# Side-chain swaps in a minibinder against a DUF2577 domain-containing protein

Target, a DUF2577 domain-containing protein from Eubacteriales (possibly a single domain): MAGEKLVRLIRQGARCAIPENTLTDLVPGEVTKEEPLTILVENRFQIDSDFLILSPFCREFKDKNGTVIFDKLKQGDKVLLLRVASGQQFYVLDRGEMKK

Starting minibinder, 93 residues: SLSPQQYRQLVGFLFLVLELFPGPGVRAEVDRIEEALVKRARGEPLSRRERRDMARAVEALARRLRALSRDRPAETREWARELSAELREAARQ

Computed backbone of the complex, before any changes:
């Protein structure tokens, strides 16, 4: 319930931030290539790393003991993206799938 | 109590705040809150100082959002109120 509320709130906020005629608020994607990072957005078009902004959770982070806490994106990963900068960039929020 | 995944989702909300309400004052508070949320998402505890600083940043951001959303559509004002409530809850954890 709390996770679903938060996803709905992200979707609502995206609608508020970007004009409706250019807005796709929260959109699904899948990593198709790791180097260079490439994501297929909405099963329709591929976006390369020049147009992607990664959240901290999609970049590798290891603790002091070398344990991977956040892993980099891998081929096949399902992700949630936010269209930003008037449609010119996509913020990769985290791994996840959309629910209706 | 919020899960690490919920803290991660809240970071996404902060990015949306910057899209809705750009400006250096908003950015400064967002950065402080994001840093704390990312630590919590990693499973790390916040020190007493870090908890206080996060709580202060959340209240400062909430005041800014209320002021800046006054002349915005009702949906935007509602979103700002709900986000502020979620951030306050996260700061209590």
């Amino acid at each position: 319930m709390a996770g679903e509320k938060l996803v709905r709130l992200i979707r609502q906020g995206a609608r508020c931030a970007i004009p409706e005629n250019t807005l796709t608020d929260l959109v699904p994607g899948e990593v198709t290539k790791e180097e260079p990072l490439t994501i297929l957005v909405e099963n329709r078009f591929q976006i390369d790393s020049d147009f992607l902004i990664l959240s901290p959770f999609c970049r590798e982070f290891k603790d002091k003991n070398g344990t991977v806490i956040f892993d980099k994106l891998k081929q096949g990963d399902k992700v949630l993206l936010l269209r930003v900068a008037s449609g010119q960039q996509f913020y990769v929020l985290d791994r996840g799938e959309m629910k209706k | 109590s919020l899960s690490p995944q919920q803290y991660r989702q809240l970071v996404g909300f902060l990015f949306l705040v910057l899209e809705l309400f750009p400006g250096p004052g908003v950015r400064a508070e967002v950065d402080r809150i994001e840093e704390a949320l990312v630590k919590r998402a990693r499973g790390e505890p916040l020190s007493r100082r870090e908890r206080r600083d996060m709580a202060r940043a959340v209240e400062a951001l909430a005041r800014r959002l209320r002021a800046l959303s006054r002349d915005r559509p009702a949906e935007t004002r509602e979103w700002a109120r709900e986000l502020s409530a979620e951030l306050r809850e996260a700061a209590r954890q």

The site includes the target's N-terminal helix and the region around its F57. At the start, F13 on binder helix 1 meets target I10, while E75, W79, E82 and E86 on binder helix 4 lie along the target helix from K5 to C16. All structures and changes in binding are computed, not measured. Each candidate is built on the current lead, the best design so far.

## 1. F13L/F15R

Set against the starting design, F13L/F15R shows superior predicted binding and becomes the current lead. On binder helix 1, L13 reaches target L6, L9 and I10, where F13 meets only I10. R15 rests against target Y91, whereas F15 has no steady partner. Leucine may fit this aliphatic patch better than a rigid ring does, though either swap could supply the gain.

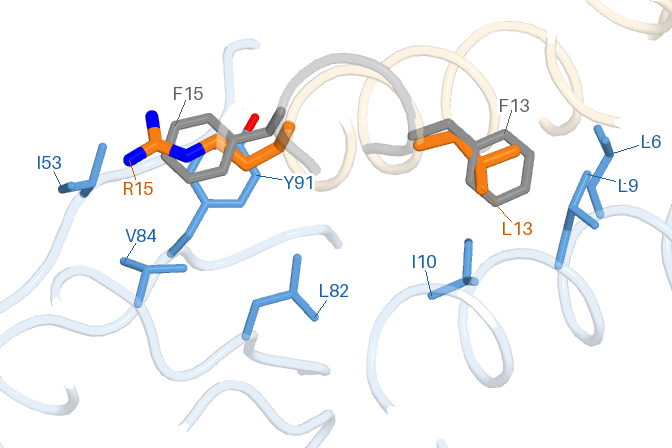
F13L/F15R, with old side chains gray, new ones orange and target residues, including L6, L9, I10 and Y91, blue. Only one of the repeated predictions is pictured each time, with dashes for its possible hydrogen bonds; the text counts only contacts that most of the models share.

## 2. A41K

Predicted affinity after A41K stands far below that of the current lead. A41, on binder helix 2, sits against target F57, and with lysine there the binder cannot be placed reliably. A long, charged side chain probably suits this aromatic surface poorly, and alanine stays.

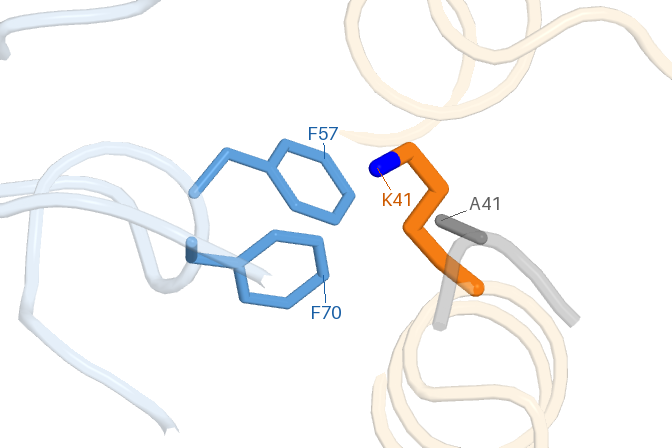
A41K beside target F57 and F70.

## 3. Q6V/L10M/E19L

Modelled affinity is roughly maintained following Q6V/L10M/E19L, and the swaps are not kept. All lie on binder helix 1. Positions 6 and 10 still touch target L6, and position 19 still touches target V84. The new side chains find no new partners, which may be why the added hydrophobicity brings no net benefit.

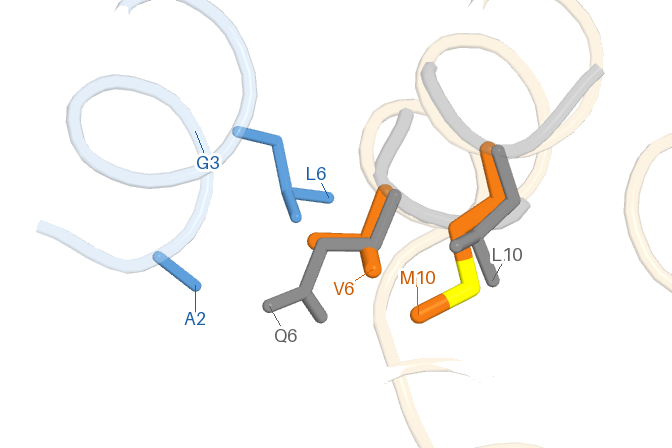
Q6V and L10M near target A2, G3 and L6.

## 4. V11I/L16F

If tested, V11I/L16F should come out far behind the current lead. Before the swaps, V11 on binder helix 1 contacts target F57, and L16 nestles among target I10, G13, A14 and L82. Afterwards no dependable binding mode emerges. Both side chains grow, so crowding is plausible at either position.

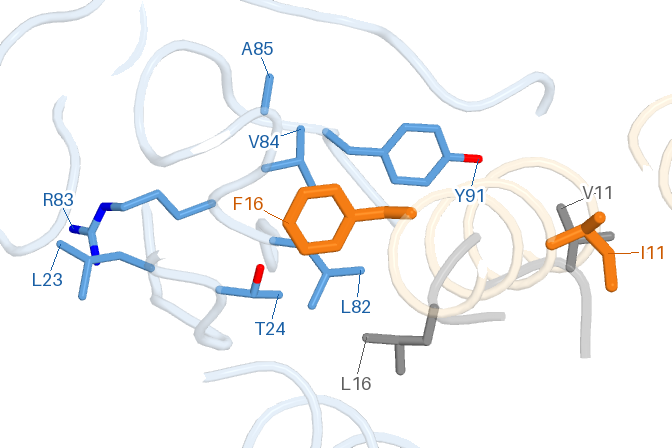
V11I/L16F laid onto the earlier design's pose, with target residues including L82, V84 and Y91.

## 5. R8H/W79V

Introducing R8H/W79V is predicted to lower binding sharply. In the current lead, R8 on binder helix 1 lies against target F57 and forms a salt bridge with D94. W79 on helix 4 covers target L9, Q12 and G13 and hydrogen-bonds to the L9 backbone. The candidate has no trustworthy pose. Either swap could be responsible: histidine is shorter than arginine and mostly neutral, and valine lacks tryptophan's broad ring and side-chain donor.

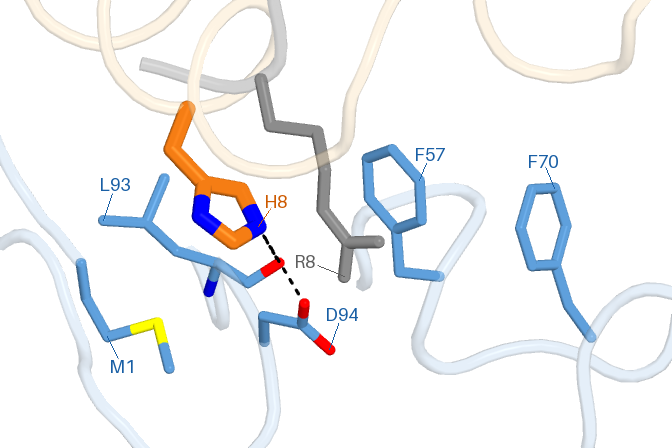
R8H with target residues including F57, F70 and D94.

## 6. Q6S/E86Y

The modelled interface after Q6S/E86Y is plausibly more stable, and both swaps carry forward. On binder helix 4, Y86 gives up glutamate's salt bridge to target K5 but spans K5, L6 and now L9. S6 on helix 1 only grazes target L6.

The binder also shifts: its R8 and V11 leave target F57, its R15 leaves target Y91, and its Y7 gains target I69 and a hydrogen bond to D63. Aromatic packing may outweigh an exposed salt bridge, though neither swap is isolated.

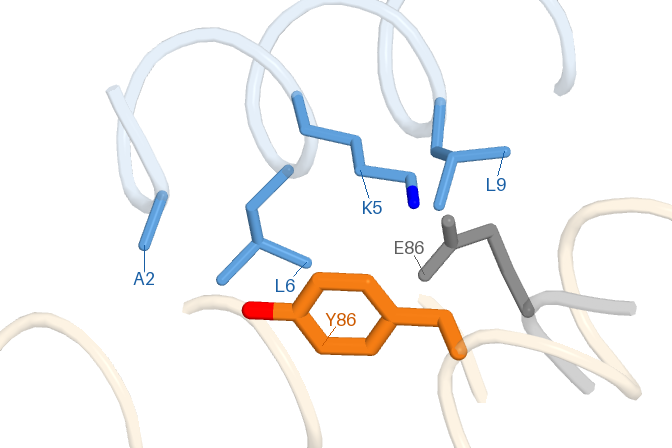
E86Y beside target A2, K5, L6 and L9.

## 7. R15F/Y86E

Compared with the current lead, R15F/Y86E has inferior predicted binding. Both swaps restore starting residues. Binder position 15 moves from target P56 and F61 to V84 and Y91, while E86 regains the salt bridge to target K5 and loses L9. The pose shifts, and binder Y7 loses its partners. The recovered charge pair apparently cannot offset these changes.

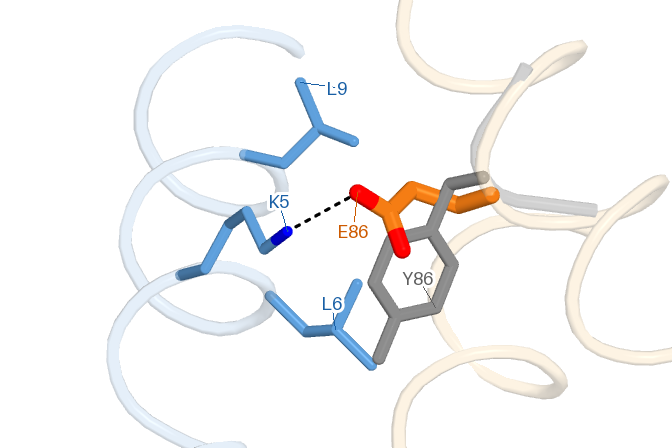
Y86E near target K5, L6 and L9, with the old binder laid onto the new pose.

## 8. Q9N/E35R

Computed affinity after Q9N/E35R falls far below that of the current lead. On binder helix 1, the shorter N9 keeps target I10 but loses L6. On helix 2, R35 puts a positive charge beside target K64, where glutamate offers a complementary one. Repulsion and reduced packing may both contribute.

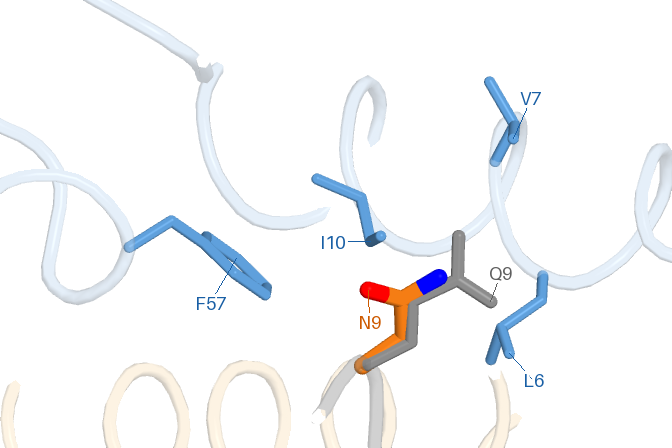
Q9N with target L6, V7, I10 and F57.

## 9. G12M/L13V/E75Q

Predicted affinity decreases steeply following G12M/L13V/E75Q. G12 on binder helix 1 just brushes target F57 and F70, whereas M12 meets target I10, L93 and D94 in a shifted pose. Binder V13 loses target L6 and L9, and position 75 on helix 4 stays on target C16. Added bulk at 12 and shorter reach at 13 are both plausible causes.

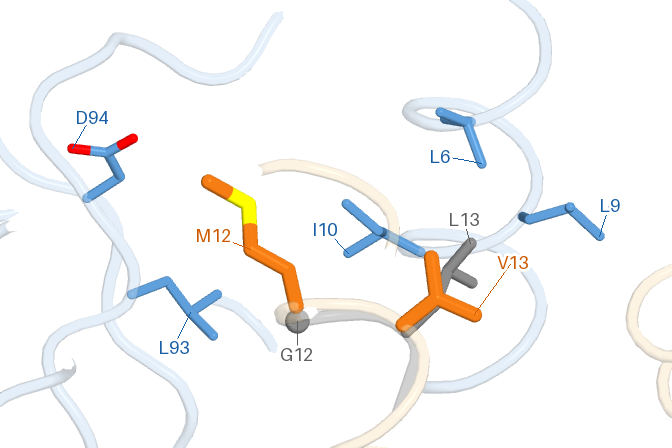
G12M and L13V near target L6, L9, I10, L93 and D94, with the old binder laid onto the new pose.

## 10. Y7N/E82H

Y7N/E82H is expected to come out behind the current lead. On binder helix 1, N7 retains neither tyrosine's hydrogen bond to target D63 nor its contact with I69. Position 82 on helix 4 only skims target L9 and Q12 before and after. The contacts point toward Y7N, although binder R8 also loses its salt bridge to target D94.

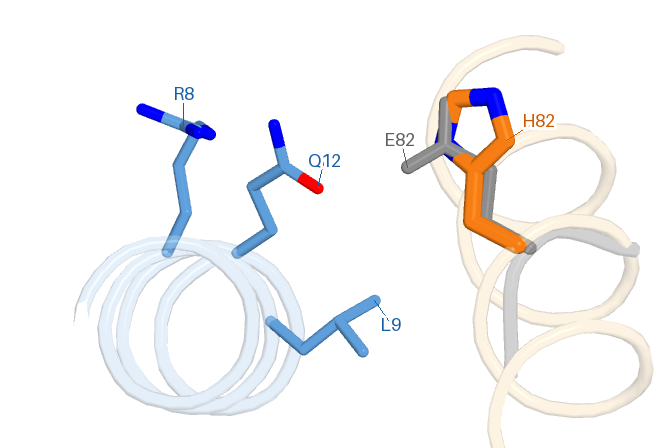
E82H beside target R8, L9 and Q12.

## 11. S6Q/L20I/R42K

Introducing S6Q/L20I/R42K is predicted to raise binding, and this candidate becomes the current lead. On binder helix 2, R42 hardly reaches target N65, but K42 forms a salt bridge with target D63 and rests on T67. On helix 1, I20 adds target G13 to C16 and A17, while Q6 remains peripheral. Binder Y7 releases target D63 and I69. The new charge pair and packing may together repay that loss.

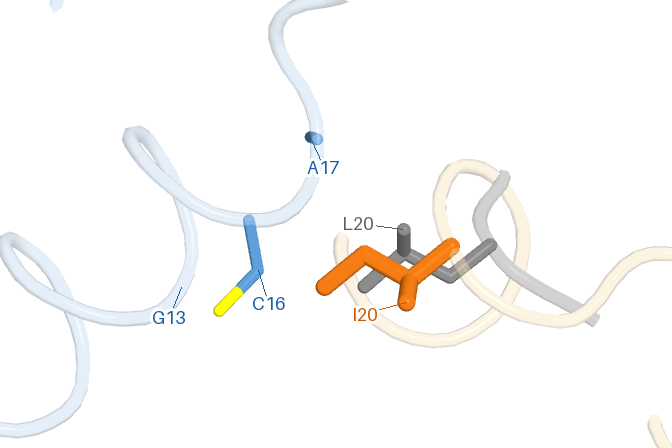
L20I against target G13, C16 and A17.

## 12. G12I

After G12I, the modelled interface is plausibly much less stable. Binder G12 lies lightly against target P56, F57 and F70. Isoleucine instead meets target I10 and L93 as the pose shifts, pulling binder V11 off target F70 and binder R15 off target P56 and F61. This single swap suggests that glycine lets helix 1 approach closely.

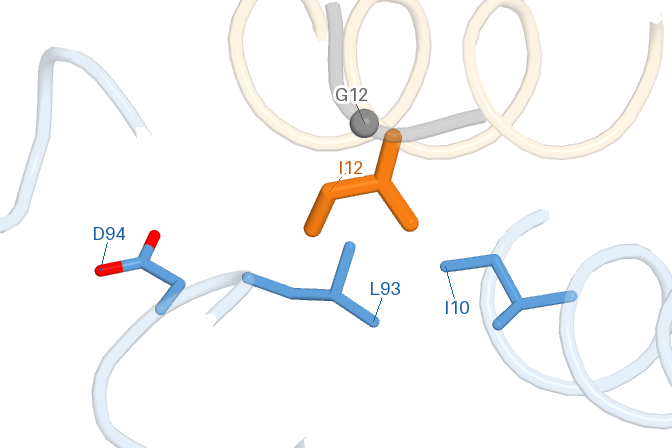
G12I near target I10, L93 and D94, with the old binder laid onto the new pose.

## 13. G12Y

Set against the current lead, G12Y shows far inferior predicted binding. Tyrosine touches target I10, F57 and L93 and hydrogen-bonds to D94, yet the binder again moves, separating its V11 from target F70 and its R15 from target P56. As with methionine and isoleucine, extra local contact seems to come at the expense of the wider fit.

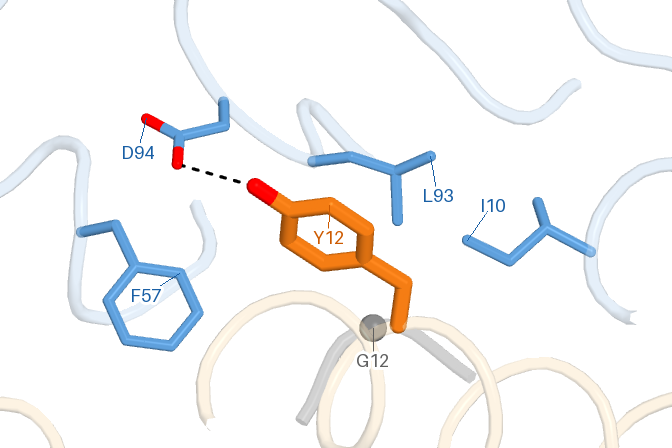
G12Y near target I10, F57, L93 and D94, with the old binder laid onto the new pose.

## 14. R15G

Predicted affinity after R15G stands below that of the current lead. Binder R15 lies across target P56 and F61, while glycine keeps only a glancing contact with P56. Arginine's long side chain probably serves as packing surface here, and glycine may also loosen helix 1.

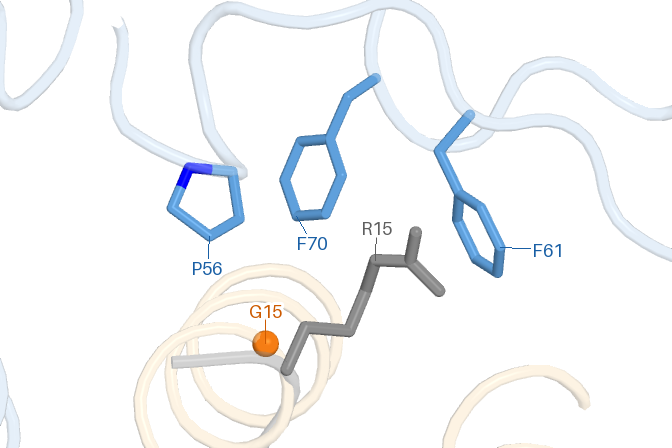
R15G beside target P56, F61 and F70.

## 15. L16M

Computed affinity increases following L16M, and the swap is kept. On binder helix 1, methionine retains leucine's contacts with target G13 and P56 and adds A14 and F57. Binder R8 also gains target F70 and a hydrogen bond to the I69 backbone. A flexible, unbranched side chain appears to fit better between these two parts of the target.

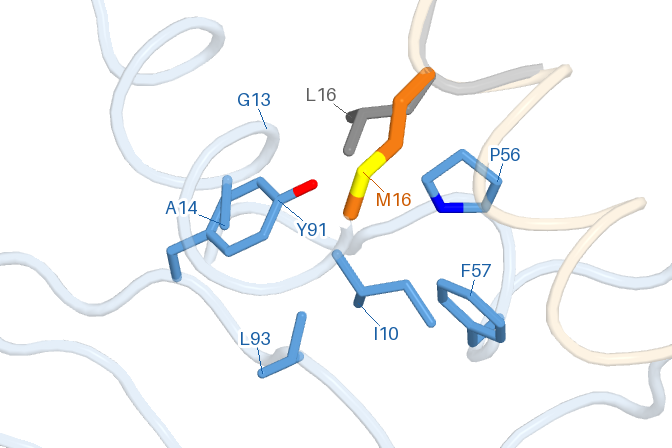
L16M among target residues including G13, A14, P56 and F57.

## 16. I20Y/E34I

If tested, I20Y/E34I should come out ahead of the current lead, which it replaces. Y20 on binder helix 1 stays on target C16 and A17 and adds a hydrogen bond to the G13 backbone, which an isoleucine side chain cannot make. On helix 2, I34 presents a nonpolar surface to target F61 in place of a charge. Either could help, despite binder M16 losing target A14.

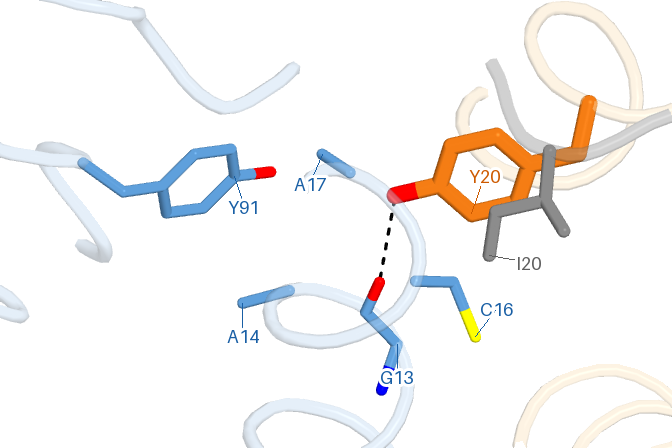
I20Y with target residues including G13, C16 and A17.

## 17. R15M/E75Y/Y86D

Introducing R15M/E75Y/Y86D is expected to lower binding, so the current lead stands. Binder M15 still covers target P56 and F61 and adds F70, but lacks the hydrogen bond that arginine now makes to the P56 backbone. On helix 4, Y75 forfeits a salt bridge to target R15. Binder D86 pairs with target K5 but loses L9 and a hydrogen bond to the A2 backbone. Any of these losses could matter.

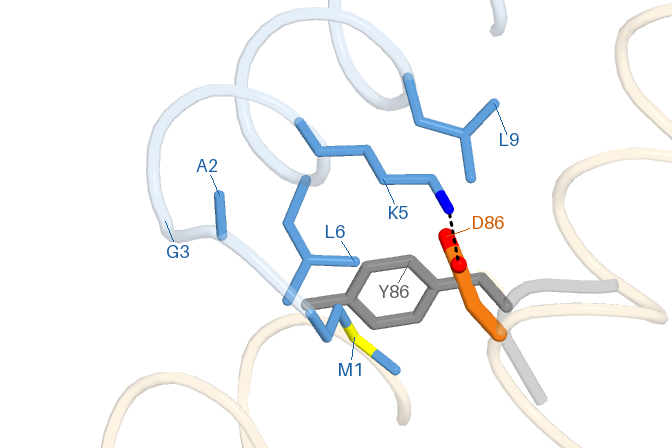
Y86D with target residues including A2, K5, L6 and L9.

## The best design and what the target favors

Candidate 16 ranks highest, with predicted binding far better than the start and a confidently modelled interface. Its net swaps are F13L/F15R/L16M/L20Y/E34I/R42K/E86Y.

Final sequence: SLSPQQYRQLVGLLRMVLEYFPGPGVRAEVDRIIEALVKRAKGEPLSRRERRDMARAVEALARRLRALSRDRPAETREWARELSAYLREAARQ

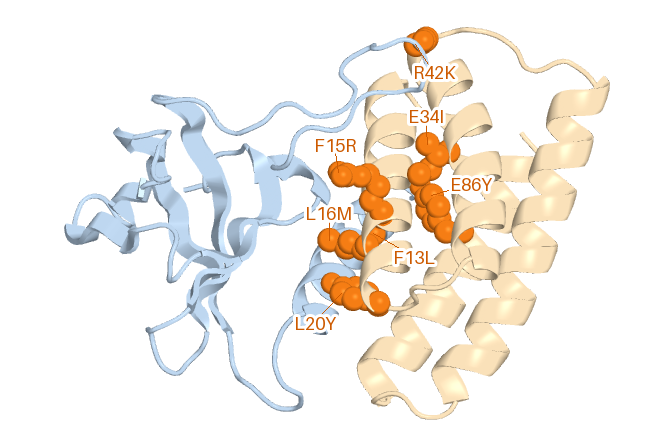
The whole final complex, with the target pale blue, the binder pale orange and side chains that differ from the start as orange spheres.

The predictions favor nonpolar coverage of the target's N-terminal helix. Binder L13 lies on target L9 and I10, and a flexible M16 bridges target G13 to P56 and F57. Binder Y20, W79 and Y86 each combine aromatic packing with a hydrogen bond to the target backbone.

Around target F61, the favored binder has a compact V11, a long R15 and a nonpolar I34. Complementary charges border this core, with binder E19, E35, K42 and E75 pairing with target R59, K64, D63 and R15, respectively.

Single swaps support G12, R15, M16 and A41 most directly, while the other preferences rest on grouped swaps or modelled contacts. The predictions argue against bulk at binder position 12, glycine at 15 and lysine at 41. Less certainly, they disfavor a positive charge at 35, a small side chain at 79 and an acid at 86.